# Nanobody edits against a Fido domain-containing protein from Desulfolutivibrio

Target sequence: MDTPFECVTLAEIVEANRRLITRFGGRHALMQPGSLEHALARVHGVIPGDPDLPTTTAKAAFLCLRLAQGHFFFDGNKRTAFWTCKATLHLNGFNLSLDTGDVVGRMVSMALKEMDVAAVECWLLTGLTRR

Starting nanobody, numbered sequentially along the chain: EVQLVESGGGLVQPGGSLRLSCAASGFRQIFYSMAWFRQAPGKEREGVSGISDDGSRTYYADSVKGRFTISSDNAKNTVYLQMNSLRPEDTAVYYCARDDIGDIGPYSEETFDYWGKGTLVTVSS

Co-folded model of the target and the binder:
């Protein structure tokens, strides 16, 4: 049975960045609001001509990667990316349990452009369970 | 409107038990951590226990380890604190708190954005 894809909203992602900055330091500023809007439109499949992201995990992986790489925020991009990914998966009935050290290394690899969407999705699947 | 509502506080004799409940409502179904804090008269608020939403990670302050147990019922959006072998020094207002942006770790009150109004626990002969 297919359920509709649910995603965290732009406002929720921005607020998550603010709270993460409060917790870990840095400056809260959304530097590229258009890029964030575009990434969200992409996972909702509303951009003409773009290839489909076929699964919920592929969509979450895409968001994780784009936010980690894209410098959408002044600070906290990696943390905001992982939060966005985990929260979106949770909204779609999944729980994501991954080793903290592994998460740190993988988020760094994403920011350094060492992973593509497929690699991120494969990684997420190693810690994914249904709730 | 998001809400956290504590219940189960009261007066109990030393050595007794109480079970506190924290019911959450109005929150989106994203991941979260829940924690209990307490504040005794004249003291700073301190972390007591915490739990991840899937129950796989828990935290206890040293002063309550072995006596208190945190648990959750996600179907009811409720977190519980079972308090056994209560001592007069456990007397405090107990607050439920929720964090939906970070992982389980050492809890301090600045990591939590949502708070209940508290429930009073008095341990007295």
């Amino acid at each position: 049975m297919d359920t509709p894809f649910e995603c965290v909203t732009l406002a929720e992602i921005v607020e998550a960045n603010r709270r993460l900055i409060t917790r870990f330091g840095g400056r809260h500023a959304l530097m590229q609001p258009g890029s964030l809007e575009h990434a969200l439109a992409r996972v909702h499949g509303v951009i003409p001509g773009d290839p489909d992201l076929p699964t919920t995990t592929a969509k979450a992986a895409f968001l994780c990667l784009r936010l980690a790489q894209g410098h959408f925020f002044f600070d906290g991009n990696k943390r905001t990316a992982f939060w966005t990914c985990k929260a979106t998966l949770h909204l779609n009935g999944f729980n994501l349990s991954l080793d903290t050290g592994d998460v740190v290394g993988r988020m760094v690899s994403m920011a350094l452009k060492e992973m593509d969407v497929a690699a991120v999705e494969c990684w997420l699947l190693t810690g994914l369970t249904r709730r | 409107e998001v809400q956290l509502v504590e219940s189960g506080g009261g007066l109990v004799q030393p050595g007794g038990s109480l079970r506190l409940s924290c019911a959450a409502s109005g929150f989106r179904q994203i991941f979260y951590s829940m924690a209990w804090f307490r504040q005794a008269p004249g003291k700073e608020r301190e972390g007591v226990s915490g739990i991840s939403d899937d129950g796989s990670r828990t935290y206890y302050a040293d002063s309550v380890k072995g006596r208190f147990t945190i648990s959750s019922d996600n179907a009811k959006n409720t977190v519980y604190l079972q308090m056994n072998s209560l001592r007069p020094e456990d007397t405090a207002v107990y607050y439920c708190a929720r964090d939906d942006i970070g992982d389980i770790g050492p809890y301090s009150e600045e990591t939590f954005d949502y708070w209940g109004k508290g429930t009073l626990v008095t341990v007295s002969s």

All structures and changes in binding described here are computed predictions, not measurements.

## The CDR loops and the target's helices

What happens when the binder changes Q to I at position 29, R to F at position 57 and D to Q at position 100? Predicted affinity is lower, and the starting design remains the baseline. In that design, Q29 in CDR1 hydrogen-bonds through its backbone to the target's H90, while R57 in CDR2 makes no stable contact. D100 in CDR3 forms a salt bridge with the target's R19 and a backbone hydrogen bond to W83. The variant has no reliable pose, but losing the charge that pairs with R19 is a plausible cost.

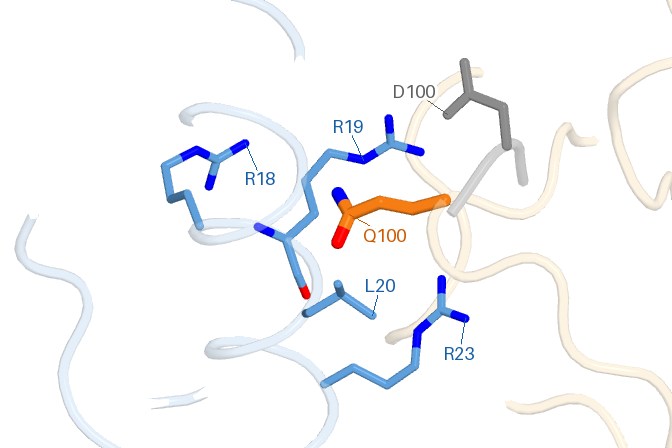
D to Q at position 100 near target R18, R19, L20 and R23, with the variant laid onto the earlier pose (old side chain gray, new orange, target residues blue). Throughout, dashed lines are the polar contacts of just the one model drawn; a bond that most other predictions lack is treated as absent in the text.

How does the binder respond to I to F at position 30 and T to N at position 111? It is expected to be a stronger binder, and both edits enter the baseline. I30 rests against the target's A87 and L91, and the larger aromatic ring also reaches V8, E12 and W83. In CDR3, N111 keeps the backbone hydrogen bond to the target's R23 and now packs against it too. Fuller packing at either site could explain the gain.

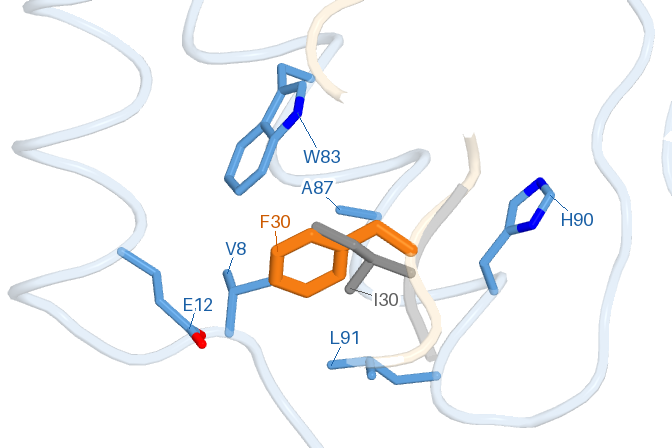
I to F at position 30, with target V8, E12, W83, A87, H90 and L91.

What follows from Q to D at position 29 with D to N at position 100? Predicted affinity decreases, so neither is kept. Q29 now only grazes the target, whereas D29 forms a salt bridge with its R131. Neutral N100 holds the backbone bond to W83 but gives up the salt bridge with R19. The binder's D99 and N111 pick up contacts with R19, while its D113 ends up near the like-charged target residue E15. The rearranged charges around CDR3 may outweigh the new pairing.

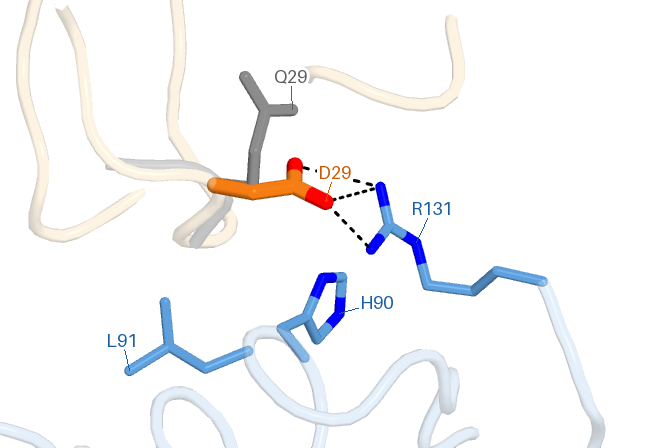
Q to D at position 29, with target H90, L91 and R131.

What is the effect of D to Y at position 99 and F to Y at position 112, both in CDR3? The pair is predicted to be very damaging and is dropped. The baseline's D99 makes a salt bridge with the target's R23, which F112 only brushes. No dependable pose emerges, though a bulky, neutral tyrosine at 99 cannot supply that charge pairing.

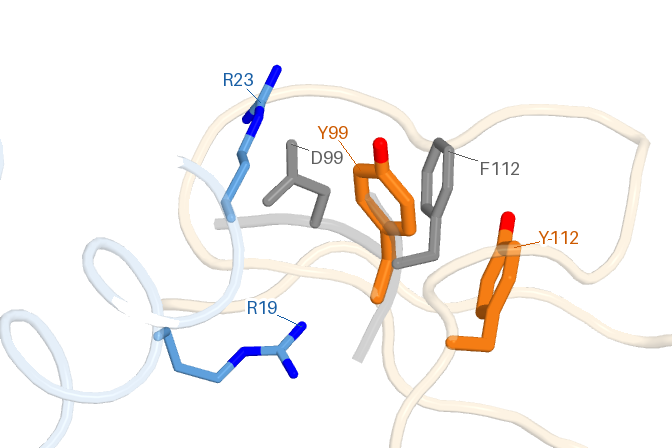
D to Y at position 99 and F to Y at position 112, with target R19 and R23.

Where do F to P at position 30, F to L at position 31 and I to T at position 104 lead? The variant is expected to be a weaker binder, and the baseline stands. P30 gains packing and a backbone hydrogen bond at the target's H90 but no longer reaches V8, E12 or W83. L31 keeps F31's contacts with W83, K86 and A87 but loses H90, and neither residue at 104 engages steadily. The binder's I101 also leaves W83. New links from its D53 and D54 to the target's K86 and S97 apparently fail to offset the thinner hydrophobic packing.

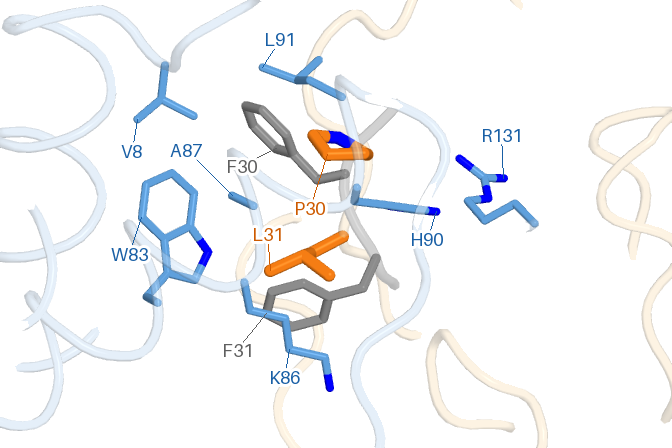
F to P at position 30 and F to L at position 31, with target V8, W83, K86, A87, H90, L91 and R131.

## Around the target's E12 and R19

How do R to K at position 28 and Y to N at position 114 fare? Predicted affinity is much lower, and both are discarded. The binder's R28, in CDR1, pairs with the target's E12, lies against L91 and hydrogen-bonds to the backbone of C7. Lysine lacks arginine's broad hydrogen-bonding tip and loses the bond to C7. N114 gives up tyrosine's packing on the target's R19, and the binder's F30 and D113 lose packing on A87 and R19 respectively. The cost may come from both loops.

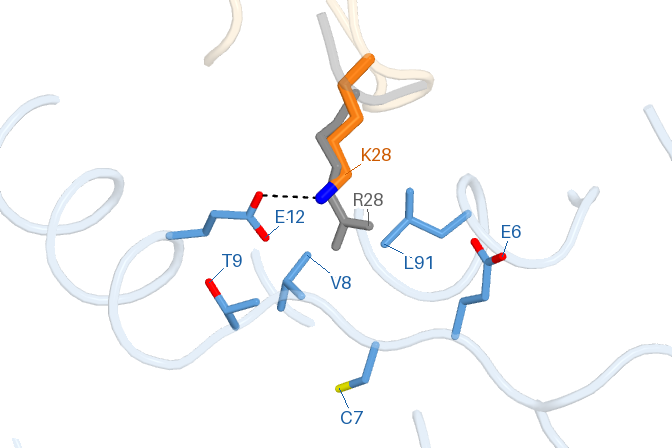
R to K at position 28, with target E6, C7, V8, T9, E12 and L91.

What about R to N at position 28, I to Y at position 104 and D to S at position 113? Predicted affinity decreases sharply, leaving the baseline unchanged. I104 has no stable contact to lose, but R28 pairs with the target's E12 and D113 with its R19. Neutral replacements can form neither salt bridge, a likely explanation, although the variant's pose is too uncertain to confirm it.

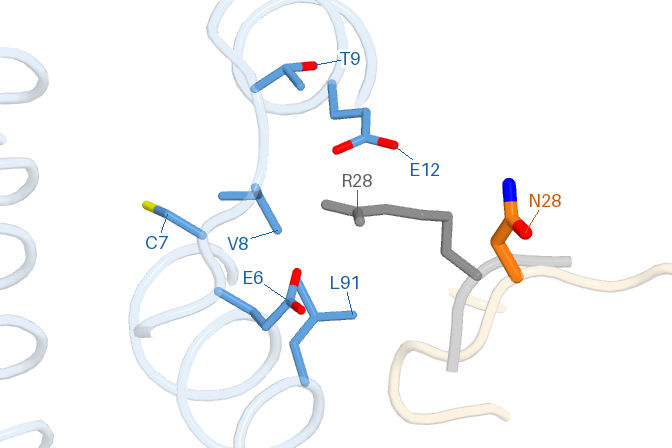
R to N at position 28, with target E6, C7, V8, T9, E12 and L91.

What comes of D to E at position 54 and I to Q at position 101? This is expected to be a far weaker binder and is set aside. D54 in CDR2 just skims the target's N95 and S97. I101, by contrast, nestles against L20, W83, R19 and R23. The variant cannot be placed reliably, but a polar amide probably suits this greasy patch poorly.

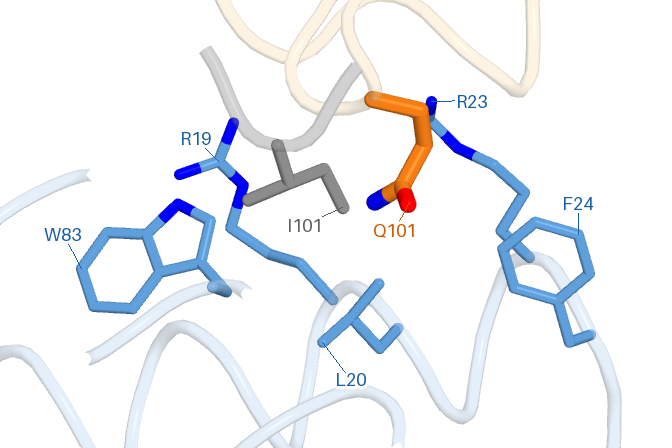
I to Q at position 101 near target R19, L20, R23, F24 and W83, with the variant laid onto the earlier pose.

How does R to S at position 28 combine with D to Q at position 99? Together they are predicted to be severely damaging, and neither carries forward. The baseline uses these residues for salt bridges with the target's E12 and R23. Both charges disappear, and serine is probably too short to reach C7 or L91. Without a trustworthy pose, the loss cannot be divided between them.

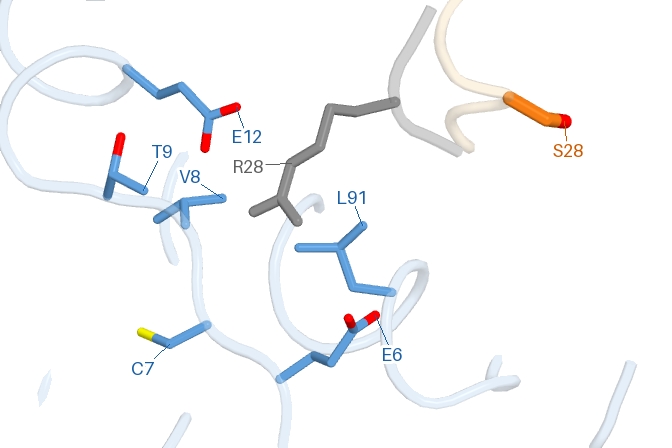
R to S at position 28 near target E6, C7, V8, T9, E12 and L91, with the variant laid onto the earlier pose.

## CDR1 and its neighboring loops

What do Q to E at position 29, D to S at position 53 and D to L at position 54 do? Predicted affinity is far lower, so the baseline holds. All three original residues touch the target only lightly: Q29 near H90, L91 and R131, D53 near H90, and D54 near N95 and S97. The variant yields no convincing pose, and such faint contacts do not explain so large a drop.

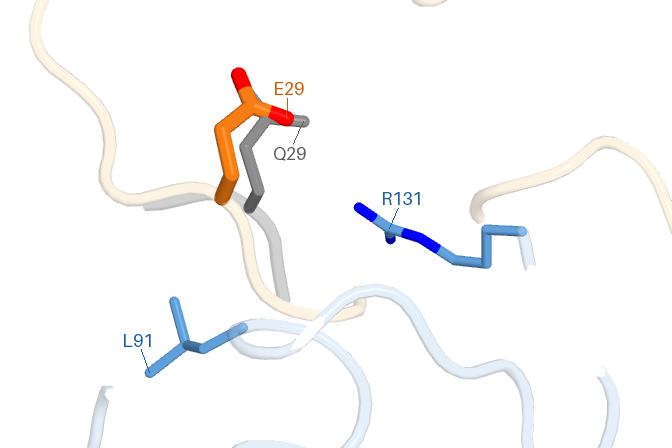
Q to E at position 29, with target L91 and R131.

And F to P at position 31 with E to S at position 110? The combination is predicted to be advantageous and becomes the baseline. P31 keeps the packing on the target's K86, A87 and H90 but lets go of W83. Position 110 has no lasting contact in either form. The contacts do not account for the gain. Proline may steady CDR1, or removing the charge at 110 may help.

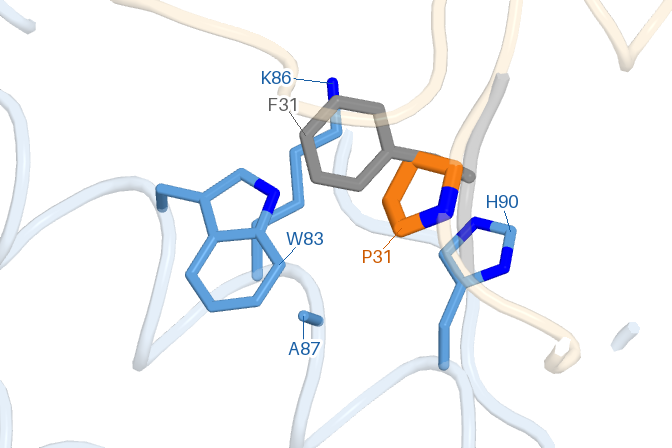
F to P at position 31, with target W83, K86, A87 and H90.

What results from R to N at position 28, D to N at position 100 and N to A at position 111? Predicted affinity decreases steeply, and all three are dropped. In this baseline, R28 pairs with the target's E6 as well as E12, D100 pairs with R19, and N111 rests on R23. No reliable pose remains. Neutralizing charges in both loops is a likely cause, and alanine offers less surface for packing.

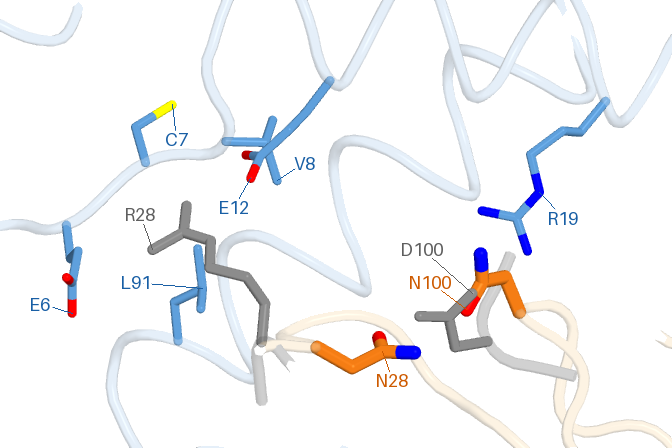
R to N at position 28 and D to N at position 100 near target E6, C7, V8, E12, R19 and L91, with the variant laid onto the earlier pose.

How does the design take R to K at position 28 and Q to S at position 29? It is expected to be a weaker binder, so the baseline stays. S29 preserves the hydrogen bond that Q29 makes here with the target's R131. K28 still pairs with E12 but loses E6 and L91, and the binder's D100 loses its salt bridge with the target's R19. As in the earlier lysine trial, positive charge alone seems an incomplete substitute for arginine.

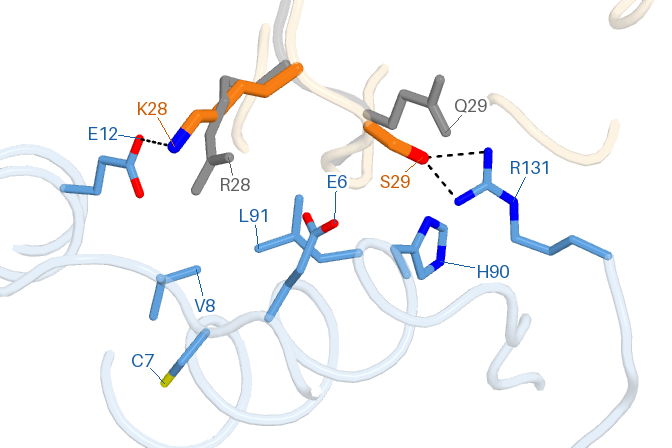
R to K at position 28 and Q to S at position 29, with target E6, C7, V8, E12, H90, L91 and R131.

## CDR3 and CDR1 on either side of the target's W83

What happens with D to G at position 103 and I to E at position 104? Predicted affinity increases, and both join the baseline. Neither old residue has a stable contact in the preceding design. G103 now brushes the target's R23 and F24, and E104 grazes F24. These touches explain little, though glycine's flexibility might let CDR3 settle more comfortably.

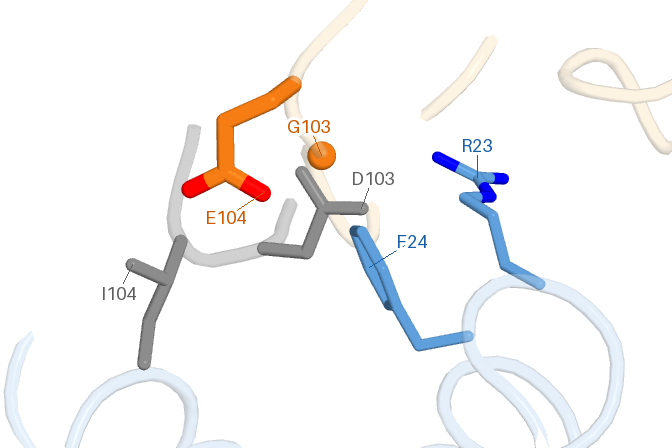
I to E at position 104 and D to G at position 103 near target R23 and F24, with the old binder laid onto the new pose.

What is the outcome of R to E at position 28 and P to W at position 31? They are predicted to be highly damaging and are not kept. Glutamate would face the target's acidic E6 and E12, turning arginine's attraction into repulsion. Tryptophan may also crowd K86, A87 and H90, where compact P31 sits. Both explanations are inferences, since the variant has no credible pose.

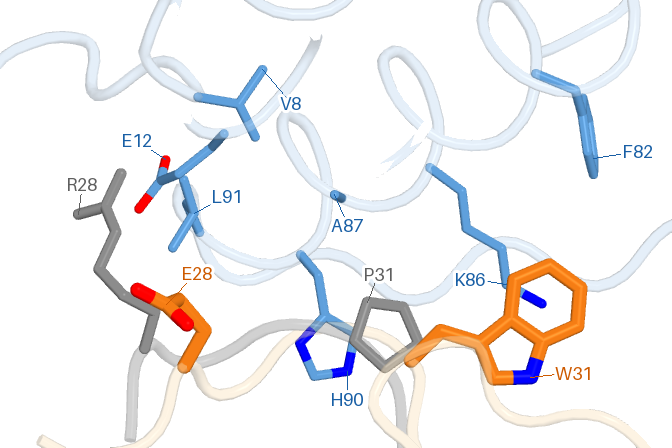
R to E at position 28 and P to W at position 31 near target V8, E12, F82, K86, A87, H90 and L91, with the variant laid onto the earlier pose.

How do I to L at position 101 and Y to F at position 114 compare with the baseline? They are predicted to be tolerated, with about the same affinity, and are not adopted. Leucine covers the same target residues as isoleucine: A16, R19, L20, R23 and W83. Either ring at 114 only skims R19. Similar size and hydrophobicity appear to preserve the fit.

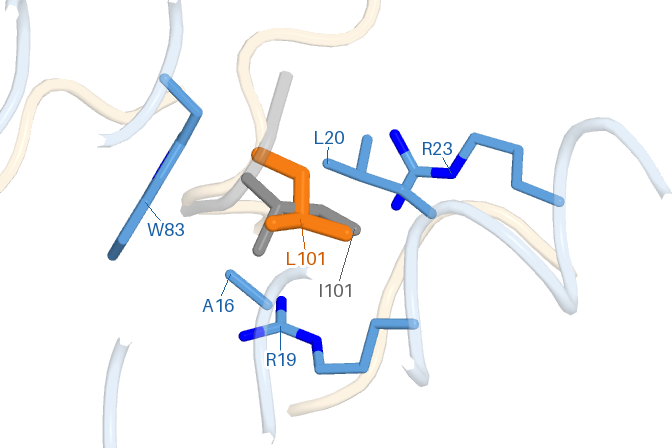
I to L at position 101, with target A16, R19, L20, R23 and W83.

What follows from P to F at position 31, I to L at position 101 and E to D at position 104? Predicted affinity is much lower, and the baseline is retained. F31 regains the target's W83 and adds a backbone hydrogen bond to H90, while L101 loses W83 and D104 loses the light touch on F24. Since leucine was tolerated in the previous trial, suspicion falls on the other edits or the combination. The modest contact changes do not explain the size of the loss.

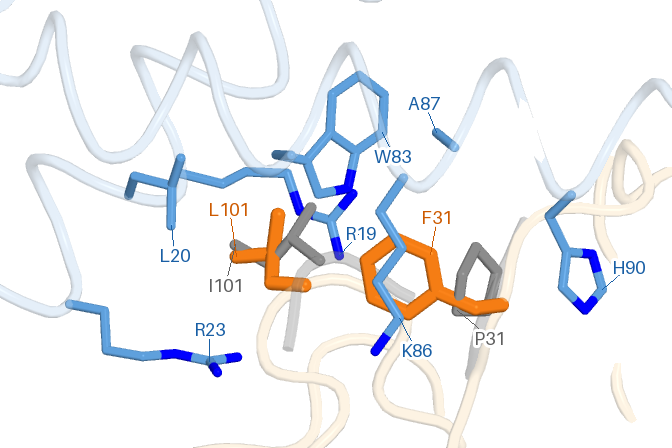
I to L at position 101 and P to F at position 31, with target R19, L20, R23, W83, K86, A87 and H90.

What do Q to E at position 29, Y to W at position 32 and Y to F at position 114 bring? Predicted affinity is higher, and all three enter the baseline. E29 keeps the backbone hydrogen bond Q29 makes here to the target's H90 and adds a salt bridge with R131. F114 now packs against the target's R19, while position 32 still makes no stable contact. The salt bridge may help, but E29 and D29 both appeared earlier in variants with lower predicted affinity, so its value may depend on the accompanying residues.

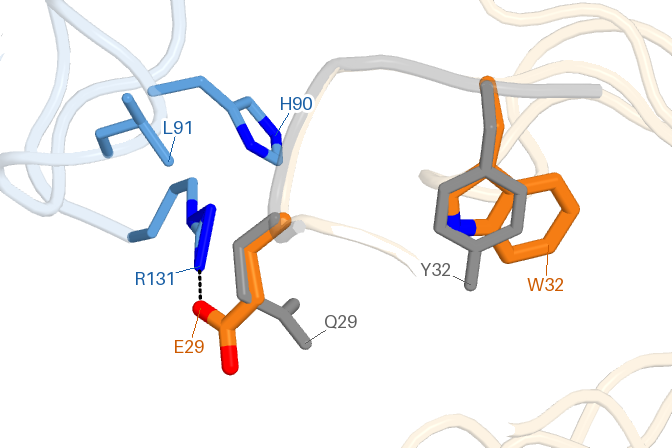
Q to E at position 29 and Y to W at position 32, with target H90, L91 and R131.

## What this target wants from a binder

This last baseline is the best design overall. Its modelled interface is confident, and it is expected to be a far stronger binder than the start.

Final sequence: EVQLVESGGGLVQPGGSLRLSCAASGFREFPWSMAWFRQAPGKEREGVSGISDDGSRTYYADSVKGRFTISSDNAKNTVYLQMNSLRPEDTAVYYCARDDIGGEGPYSESNFDFWGKGTLVTVSS

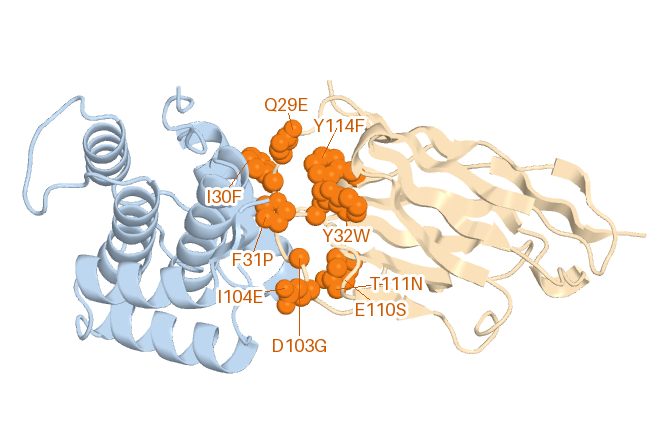
The final complex, with the target pale blue, the binder pale orange and side chains that differ from the start as orange spheres.

In CDR1, the predictions favor arginine at 28 to engage the target's E6, E12, C7 backbone and L91. They favor an aromatic F30 spanning V8, W83, A87 and L91, and a compact P31 against K86, A87 and H90. E29 can add a pairing with R131.

In CDR3, they favor acidic residues at 99, 100 and 113 facing the target's R19 and R23, and a branched hydrophobic residue at 101 against A16, L20 and W83. N111 and F114 add packing on those arginines. W32, G103, E104 and S110 come with improved designs but have no clear contact role.

The predictions argue against replacing R28, even with lysine, neutralizing the aspartates at 99, 100 or 113, making 101 polar, or putting a large ring in place of P31. Every trial combines edits, so these preferences are inferred from patterns, with no single edit's effect isolated.